Shaping a helical minibinder against a YbaB/EbfC family protein

A leucine on the first helix of the target, a YbaB/EbfC family DNA-binding protein from Nocardioides, lies where both helices of a 63-residue minibinder meet its surface. Around it runs a long nonpolar face bordered by charged side chains. All structures and binding changes described here are computed from modelled interfaces, and none is measured.

Target sequence: MDIESITRDAEARLEAVAAMQSELQELRGRAQNRSGNVRVEVNPAGALLDLHLSESARDLAADQLAVEILRTVREAQVSVAADMRRIVGGLVPEERLAALSEGRIPDSTMRSVDEELANLRALRGQGR

Starting binder sequence: MLEEILERLARFAKRILEAMRDDDNLPPPISSFLSPDIFEVFQQIKEARRILERRRRRRRRRR

Here is the predicted structure of the unmutated complex.
């Protein structure tokens, strides 16, 4: 494969990833319970962004209201996770699921990126 | 020039990784949904750099 082809492929991949990241950043998970007196909104990280309790929700015992809220949040989290999978277009391999549960881009990945940038800058300096 | 294009692409890929790592609205593991694509990009950039280095070494030898 020639260099011009490699750079076109790389640019197309990065543009697609950037577009998917933008779409993922805008996702929200929304859910409500059966009665509709608990409604929630979460972000893709699962963080609660909004919680609405109708007047009839105040008639529930506190422990029952807590159960309804937690169940509704879980449903919203499942919904946004499904949307994320649809946008990225596939199942994550099982070995990478373990890395997902640990949750971070490794420092070795960032160091490898920085090394490649340094190599490219050195190549440009040699081309003078 | 190809070297400048490769550096620009590597910086773009770095910005994407930083944004994914730092975004509080995305789960920390979102890079795992996108990492295969980004990893392949860095392998492609490394290969292109190696080709350019070989071309420069050959030009210096031929003089």
């Amino acid at each position: 494969m020639d260099i011009e082809s490699i750079t076109r492929d790389a640019e197309a991949r990065l543009e697609a990833v950037a577009a998917m990241q933008s779409e993922l950043q805008e996702l929200r998970g929304r859910a409500q319970n059966r009665s509709g007196n608990v409604r929630v909104e979460v972000n893709p990280a699962g963080a609660l962004l909004d919680l609405h309790l109708s007047e009839s929700a105040r008639d529930l015992a506190a422990d029952q209201l807590a159960v309804e809220i937690l169940r509704t949040v879980r449903e919203a989290q499942v919904s946004v996770a499904a949307d994320m999978r649809r946008i990225v277009g596939g199942l994550v391999p099982e070995e990478r699921l373990a890395a997902l549960s640990e949750g971070r881009i490794p420092d070795s990945t960032m160091r490898s990126v920085d090394e490649e940038l340094a190599n490219l800058r050195a190549l440009r300096g040699q081309g003078r | 020039m190809l070297e400048e294009i490769l550096e620009r692409l590597a910086r773009f890929a770095k910005r994407i990784l930083e944004a994914m790592r730092d975004d509080d609205n995305l789960p920390p593991p979102i890079s795992s949904f996108l990492s295969p694509d980004i990893f392949e990009v860095f392998q492609q950039i490394k290969e292109a750099r190696r080709i350019l280095e070989r071309r420069r070494r050959r030009r210096r030898r031929r003089r």

Each trial modifies the best design so far, and its substitutions are carried forward only if predicted binding improves. Residues belong to the binder unless identified as the target's.

The model suggests that isoleucine in place of Leu34, tyrosine in place of Val41 and valine in place of Ile51 leave affinity lower than before. The original residues, all on the second helix, meet target Met20, the patch around target Leu14, and target Ile3, respectively. The variant cannot be placed reliably. Tyrosine may be too bulky for the valine's space, but its effect is not isolated.

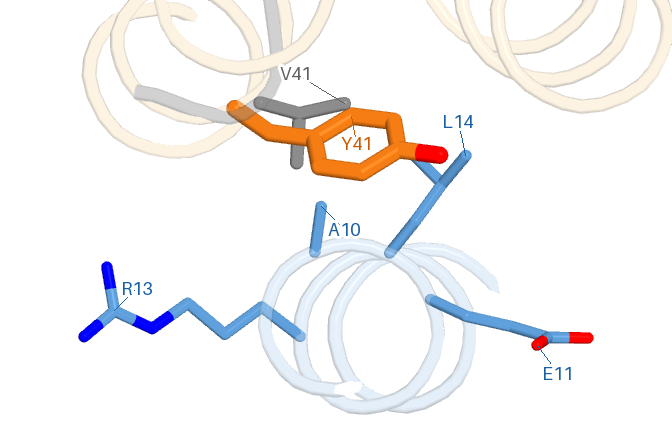
Tyrosine (orange) in place of Val41 (gray), with target Ala10, Glu11, Arg13 and Leu14 (blue). The close-ups each come from a single predicted structure, whose polar contacts are dashed; only those that persist from model to model count as bonds in the text.

According to the prediction, leucine in place of Phe12, glycine in place of Arg21 and serine in place of Pro29 make the binder no better or worse at holding the target. Leu12 keeps target Leu14 but loses target Glu15 and Ala18, and Gly21 gives up target Met110. Ser29 hydrogen bonds to the backbone of target Leu100, perhaps offsetting those losses.

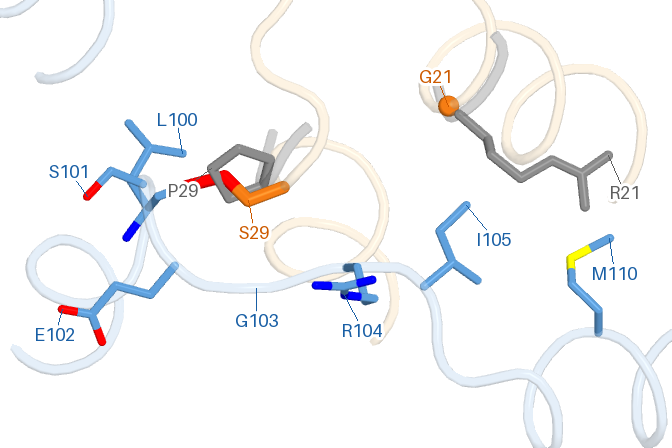
Serine in place of Pro29 and glycine in place of Arg21, with target Leu100 to Ile105 and Met110.

With serine in place of Pro29, valine in place of Ile30 and leucine in place of Ile51, predicted binding gets better. Positions 29 and 30 only graze the target before and after, and Leu51 meets target Ile3 as isoleucine did. Elsewhere, Gln44 takes over target Ala10 from Val41. These contacts do not clearly explain the gain. All three substitutions are carried forward.

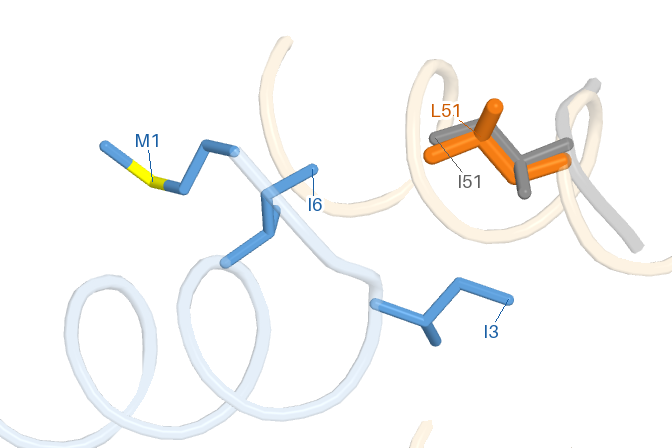
Leucine in place of Ile51, with target Met1, Ile3 and Ile6.

Where alanine stands in place of Leu6, alanine in place of Pro27 and methionine in place of Gln44, computed affinity falls sharply. Leu6 had bridged target Thr7 and Leu120, the loop's Pro27 had rested on target Pro44, Ala45 and Met84, and Gln44 on target Ile6 and Ala10. No dependable arrangement emerges for the variant. Lost nonpolar bulk is a plausible cause, although the methionine may contribute.

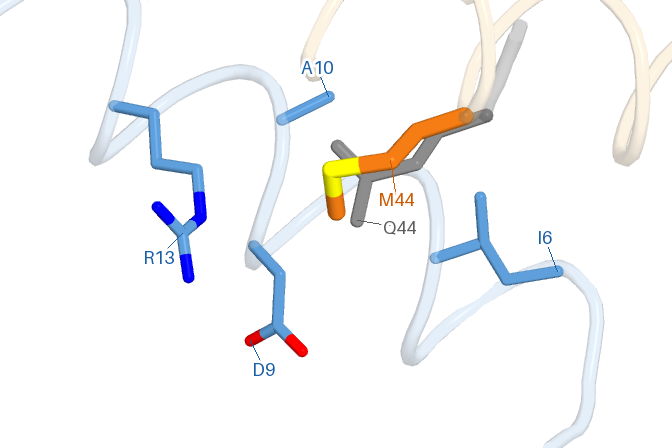
Methionine in place of Gln44, with target Ile6, Asp9, Ala10 and Arg13.

When leucine in place of Ile16 is introduced into the best design so far, modelled binding improves. Either side chain reaches target Leu14 and Ala18 from the first helix, but Val30, Leu34 and Val41 now gain target Leu24, Val17 and Ala10, respectively. Leucine branches farther from the backbone and suits helices better, which may let the second helix settle closer. It is retained.

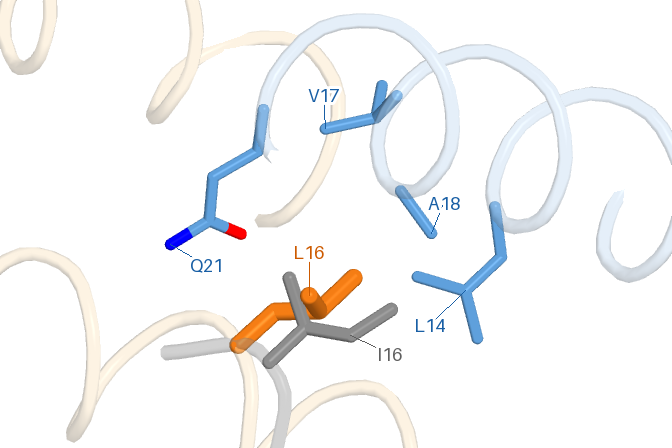
Leucine in place of Ile16, with target Leu14, Val17, Ala18 and Gln21.

The model suggests that isoleucine in place of both Leu9 and Phe12 leaves affinity where it was. Position 9 still lies against target Glu11, while position 12 keeps target Leu14 and loses target Ala18. The aromatic ring's extra reach appears dispensable.

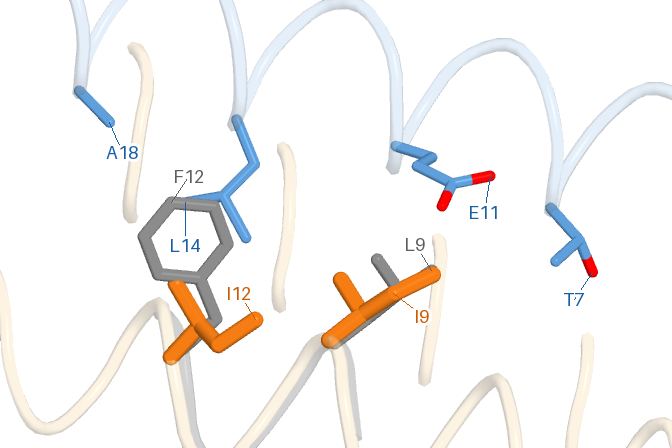
Isoleucine in place of Leu9 and Phe12, with target Thr7, Glu11, Leu14 and Ala18.

According to the prediction, tyrosine in place of Ala19, glutamate in place of Asp24 and phenylalanine in place of Leu26 make the binder worse at holding the target. Tyr19 adds a hydrogen bond to target Gln25, and position 24 stays peripheral. However, Phe26 loses the leucine's contact with target Pro44, and Asn25 loses its backbone hydrogen bond to target Ala45. An unseated loop may outweigh the new contacts.

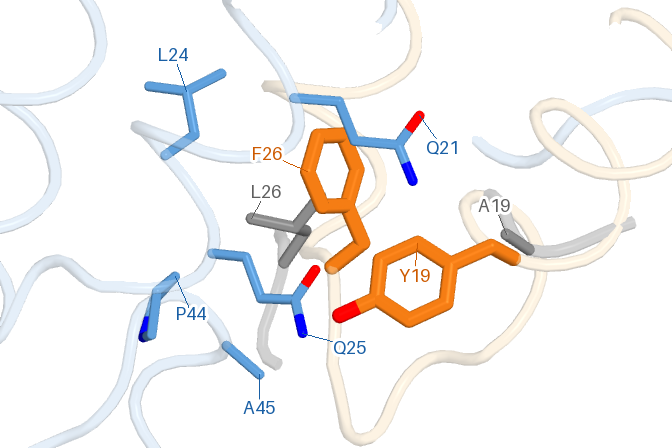
Phenylalanine in place of Leu26 and tyrosine in place of Ala19, with target Gln21, Leu24, Gln25, Pro44 and Ala45.

With proline in place of Lys14, predicted binding gets worse. The lysine lies along target Met110, Val113 and Leu117 and forms a salt bridge with target Asp114, whereas proline reaches only target Val113. Proline also lacks the amide hydrogen needed within a helix, so the cost may combine lost contacts with backbone strain.

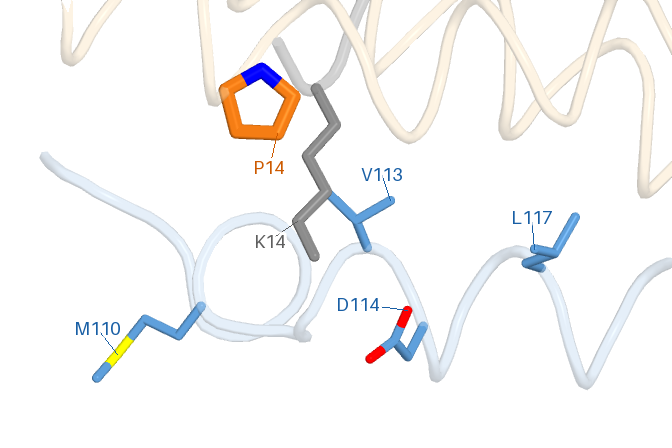
Proline in place of Lys14, with target Met110, Val113, Asp114 and Leu117.

Where alanine stands in place of Leu2, computed affinity is preserved. Leucine rests against target Ile3 and Glu4, while alanine merely brushes the former. Helix ends often fray, which may explain why packing here counts for little.

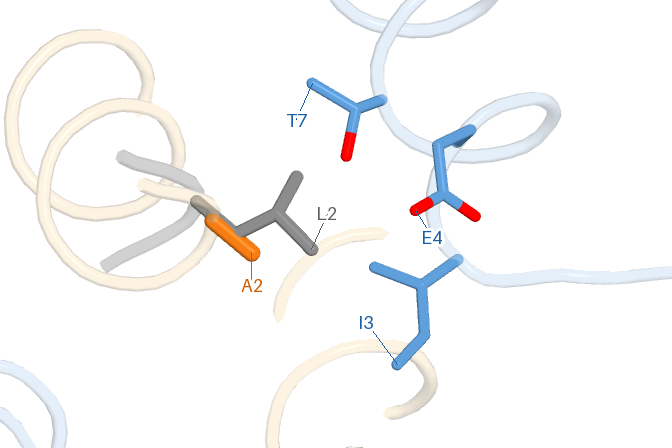
Alanine in place of Leu2, with target Ile3, Glu4 and Thr7.

When valine in place of Ala19 and tyrosine in place of Leu52 are introduced, modelled binding holds steady. Position 19 remains at the fringe of target Gln21. Tyr52 keeps target Leu123 but releases target Ile3, so the larger ring brings no evident advantage near the end of the second helix.

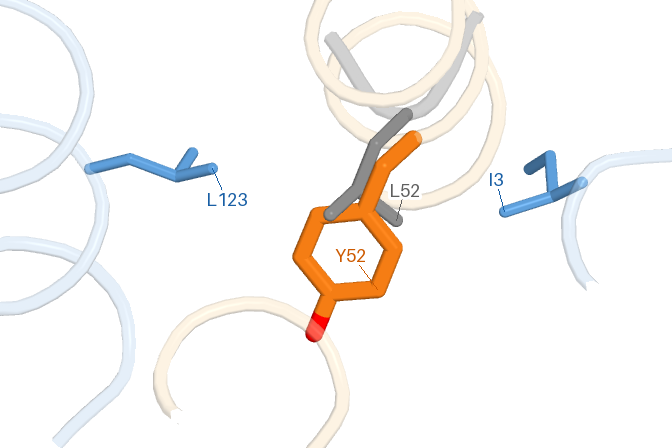
Tyrosine in place of Leu52, with target Ile3 and Leu123.

The model suggests that isoleucine in place of Ser32 and phenylalanine in place of Leu34 leave affinity unchanged. Ile32 settles onto target Leu100 and Gly103, which serine hardly reached. Phe34 trades target Gln21 for target Leu24, while Ile38 loses target Val17. The added bulk seems to redistribute packing without improving it.

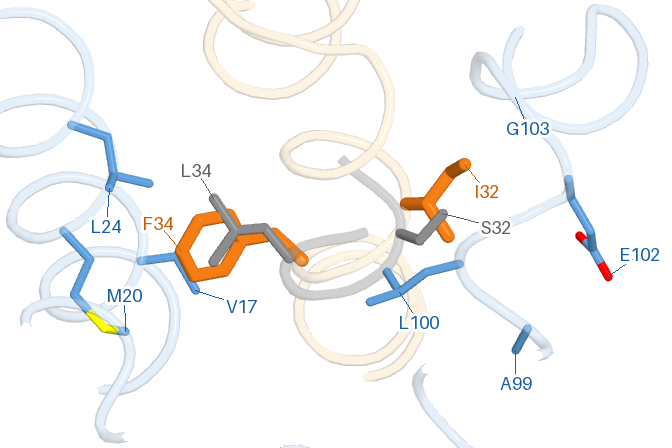
Phenylalanine in place of Leu34 and isoleucine in place of Ser32, with target Val17, Met20, Leu24, Leu100 and Gly103.

According to the prediction, alanine in place of Ser32 and serine in place of Pro36 make the binder better at holding the target. Both positions make only glancing contact before and after. Elsewhere, Arg21 gains a salt bridge with target Asp107 and Asn25 a hydrogen bond to target Gln25, although Asp37 loses its pairing with target Arg96. The benefit may be indirect, since alanine favors a helix and removing proline can relax one. Both substitutions are kept.

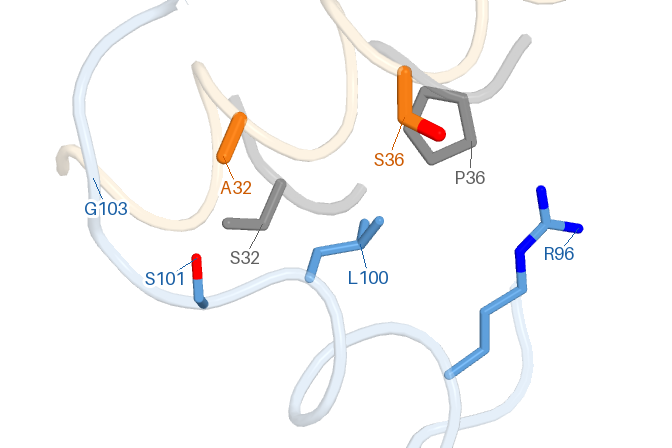
Alanine in place of Ser32 and serine in place of Pro36, with target Arg96, Leu100, Ser101 and Gly103.

With glutamine in place of both Arg8 and Glu40, predicted binding stays where it was. Position 8 loses its salt bridge with target Glu11, and position 40 exchanges bridges with target Arg13 and Arg96 for a hydrogen bond to the former. These ion pairs may be worth little because water competes for the charges.

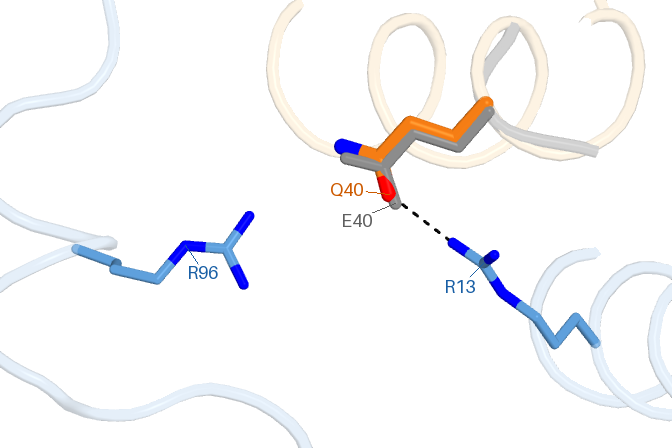
Glutamine in place of Glu40, with target Arg13 and Arg96.

Where leucine stands in place of both Arg11 and Glu47, computed affinity is maintained. The charged residues scarcely reach the target, whereas Leu11 lies against target Leu117 and Leu47 against target Ile6. Extra nonpolar contact at these margins apparently adds little.

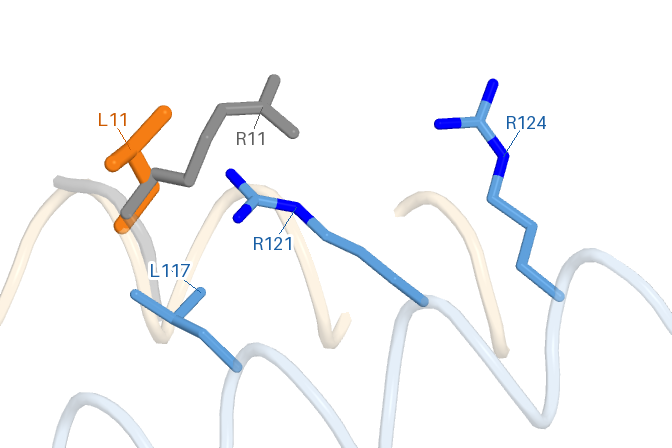
Leucine in place of Arg11, with target Leu117, Arg121 and Arg124.

When methionine in place of Phe12, tyrosine in place of Phe42 and isoleucine in place of Arg56 are introduced, modelled binding holds steady. Met12 retains target Leu14. Tyr42 adds a hydrogen bond to the backbone of target Ser112, while Ile56 forfeits one to the backbone of target Leu123. Gain and loss may cancel, or both may be minor.

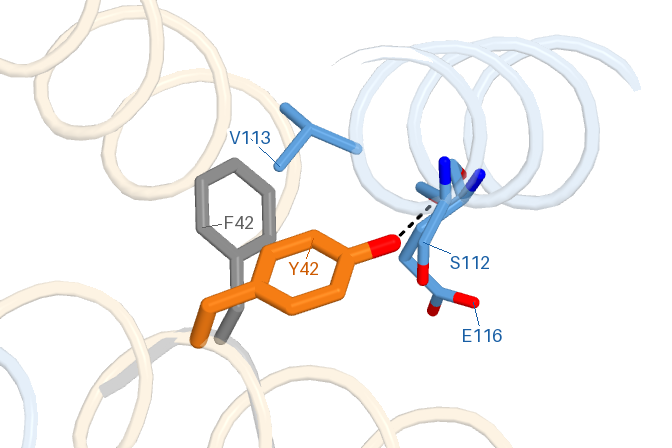
Tyrosine in place of Phe42, with target Ser112, Val113 and Glu116.

The model suggests that methionine in place of Ser36, lysine in place of Glu40 and valine in place of Ile45 leave affinity where it was. Met36 and Val45 firm up marginal contacts with target Leu100 and Leu120, respectively. Lys40 abolishes the glutamate's salt bridges and brings a positive charge near target Arg13. The packing may compensate, though the earlier glutamine also suggests that this acid is dispensable.

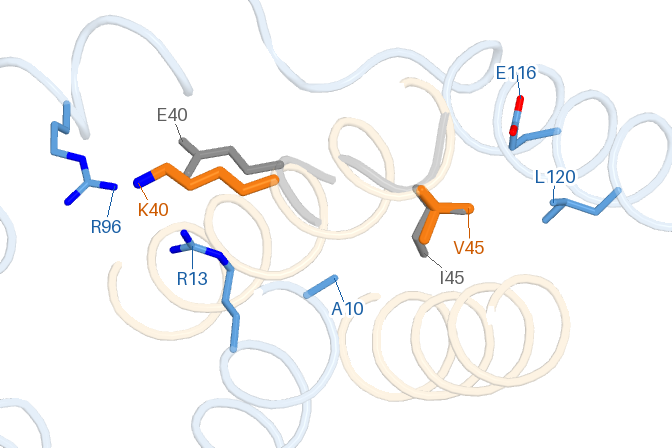
Lysine in place of Glu40 and valine in place of Ile45, with target Ala10, Arg13, Arg96, Glu116 and Leu120.

According to the prediction, methionine in place of Phe12, now alone, makes the binder no better or worse at holding the target. It trades target Ala18 for target Glu15 and still covers target Leu14, as does every nonpolar side chain tried here.

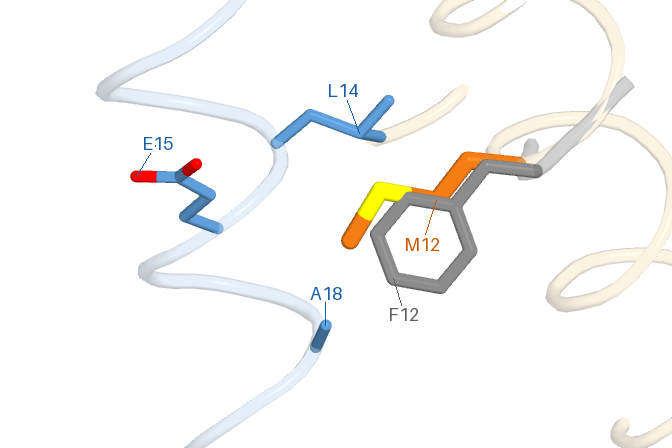
Methionine in place of Phe12, with target Leu14, Glu15 and Ala18.

With alanine in place of Phe33, predicted binding stays about the same. The ring lies against target Val88 and Val92, and alanine keeps only the latter. The contacts do not explain why removing so much side chain costs so little.

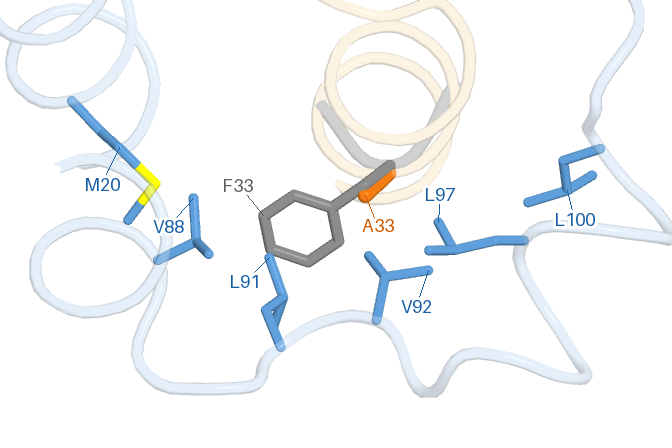
Alanine in place of Phe33, with target Val88, Val92, Leu97 and Leu100.

Where serine stands in place of Ala19, glutamate in place of Asp37 and valine in place of Ile38, computed affinity climbs. Ser19 hydrogen bonds to target Gln21, where alanine had no lasting contact. Asp37 had rested on target Val17, whereas the longer glutamate forms salt bridges with target Arg13 and Arg96. Val38 keeps the isoleucine's contact with target Val17. The new polar interactions plausibly account for the gain, but the trial cannot apportion it. All three substitutions are retained.

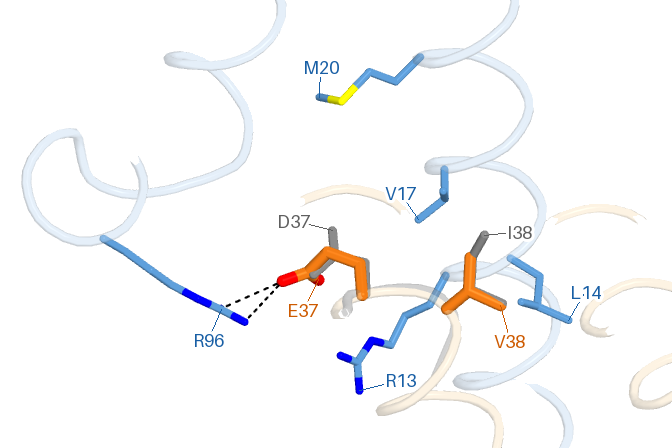
Glutamate in place of Asp37 and valine in place of Ile38, with target Arg13, Leu14, Val17, Met20 and Arg96.

The resulting design is the best overall and is predicted to bind far better than the starting one, through a confidently modelled interface. It carries Leu16, Ser19, Ser29, Val30, Ala32, Ser36, Glu37, Val38 and Leu51.

Final binder sequence: MLEEILERLARFAKRLLESMRDDDNLPPSVSAFLSSEVFEVFQQIKEARRLLERRRRRRRRRR

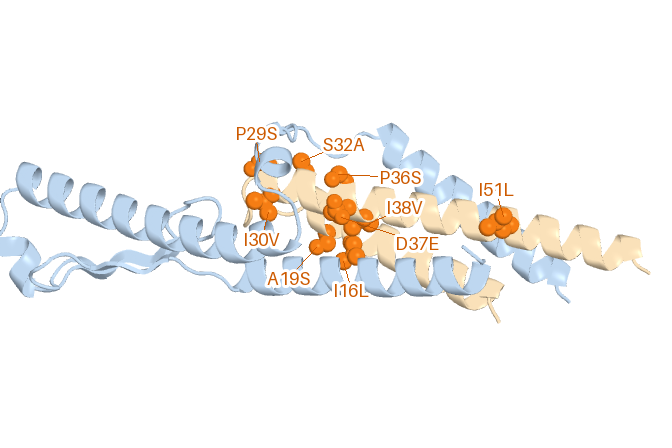
The final complex, with the target pale blue, the binder pale orange and side chains that differ from the start as orange spheres.

The predictions favor a binder that lays well-fitted nonpolar side chains along the target's helices. Leu6 spans target Thr7 and Leu120, while Leu16, Leu34, Val38 and Val41 cover the region around target Leu14, Val17 and Ala18. Leucine at position 16 is the only substitution shown to help on its own. Position 12 accepts several sizeable nonpolar residues, and position 14 does better with lysine, which both packs and pairs with target Asp114, than with proline. In the loop, the favored designs keep Asn25, Leu26 and Pro27 seated against target Asn43 to Ala45.

Around this core, the predictions favor small residues at positions 32 and 36, a serine at 19 facing target Gln21, and a glutamate at 37 reaching target Arg13 and Arg96, although each is supported only in combination. They disfavor proline in the middle of the first helix, and combinations that trim Leu6 and Pro27 or put aromatic rings at 26 or 41. Extra nonpolar contact at the margins brings no predicted benefit, and the bulk at positions 2 and 33 and the charges at 8 and 40 appear dispensable.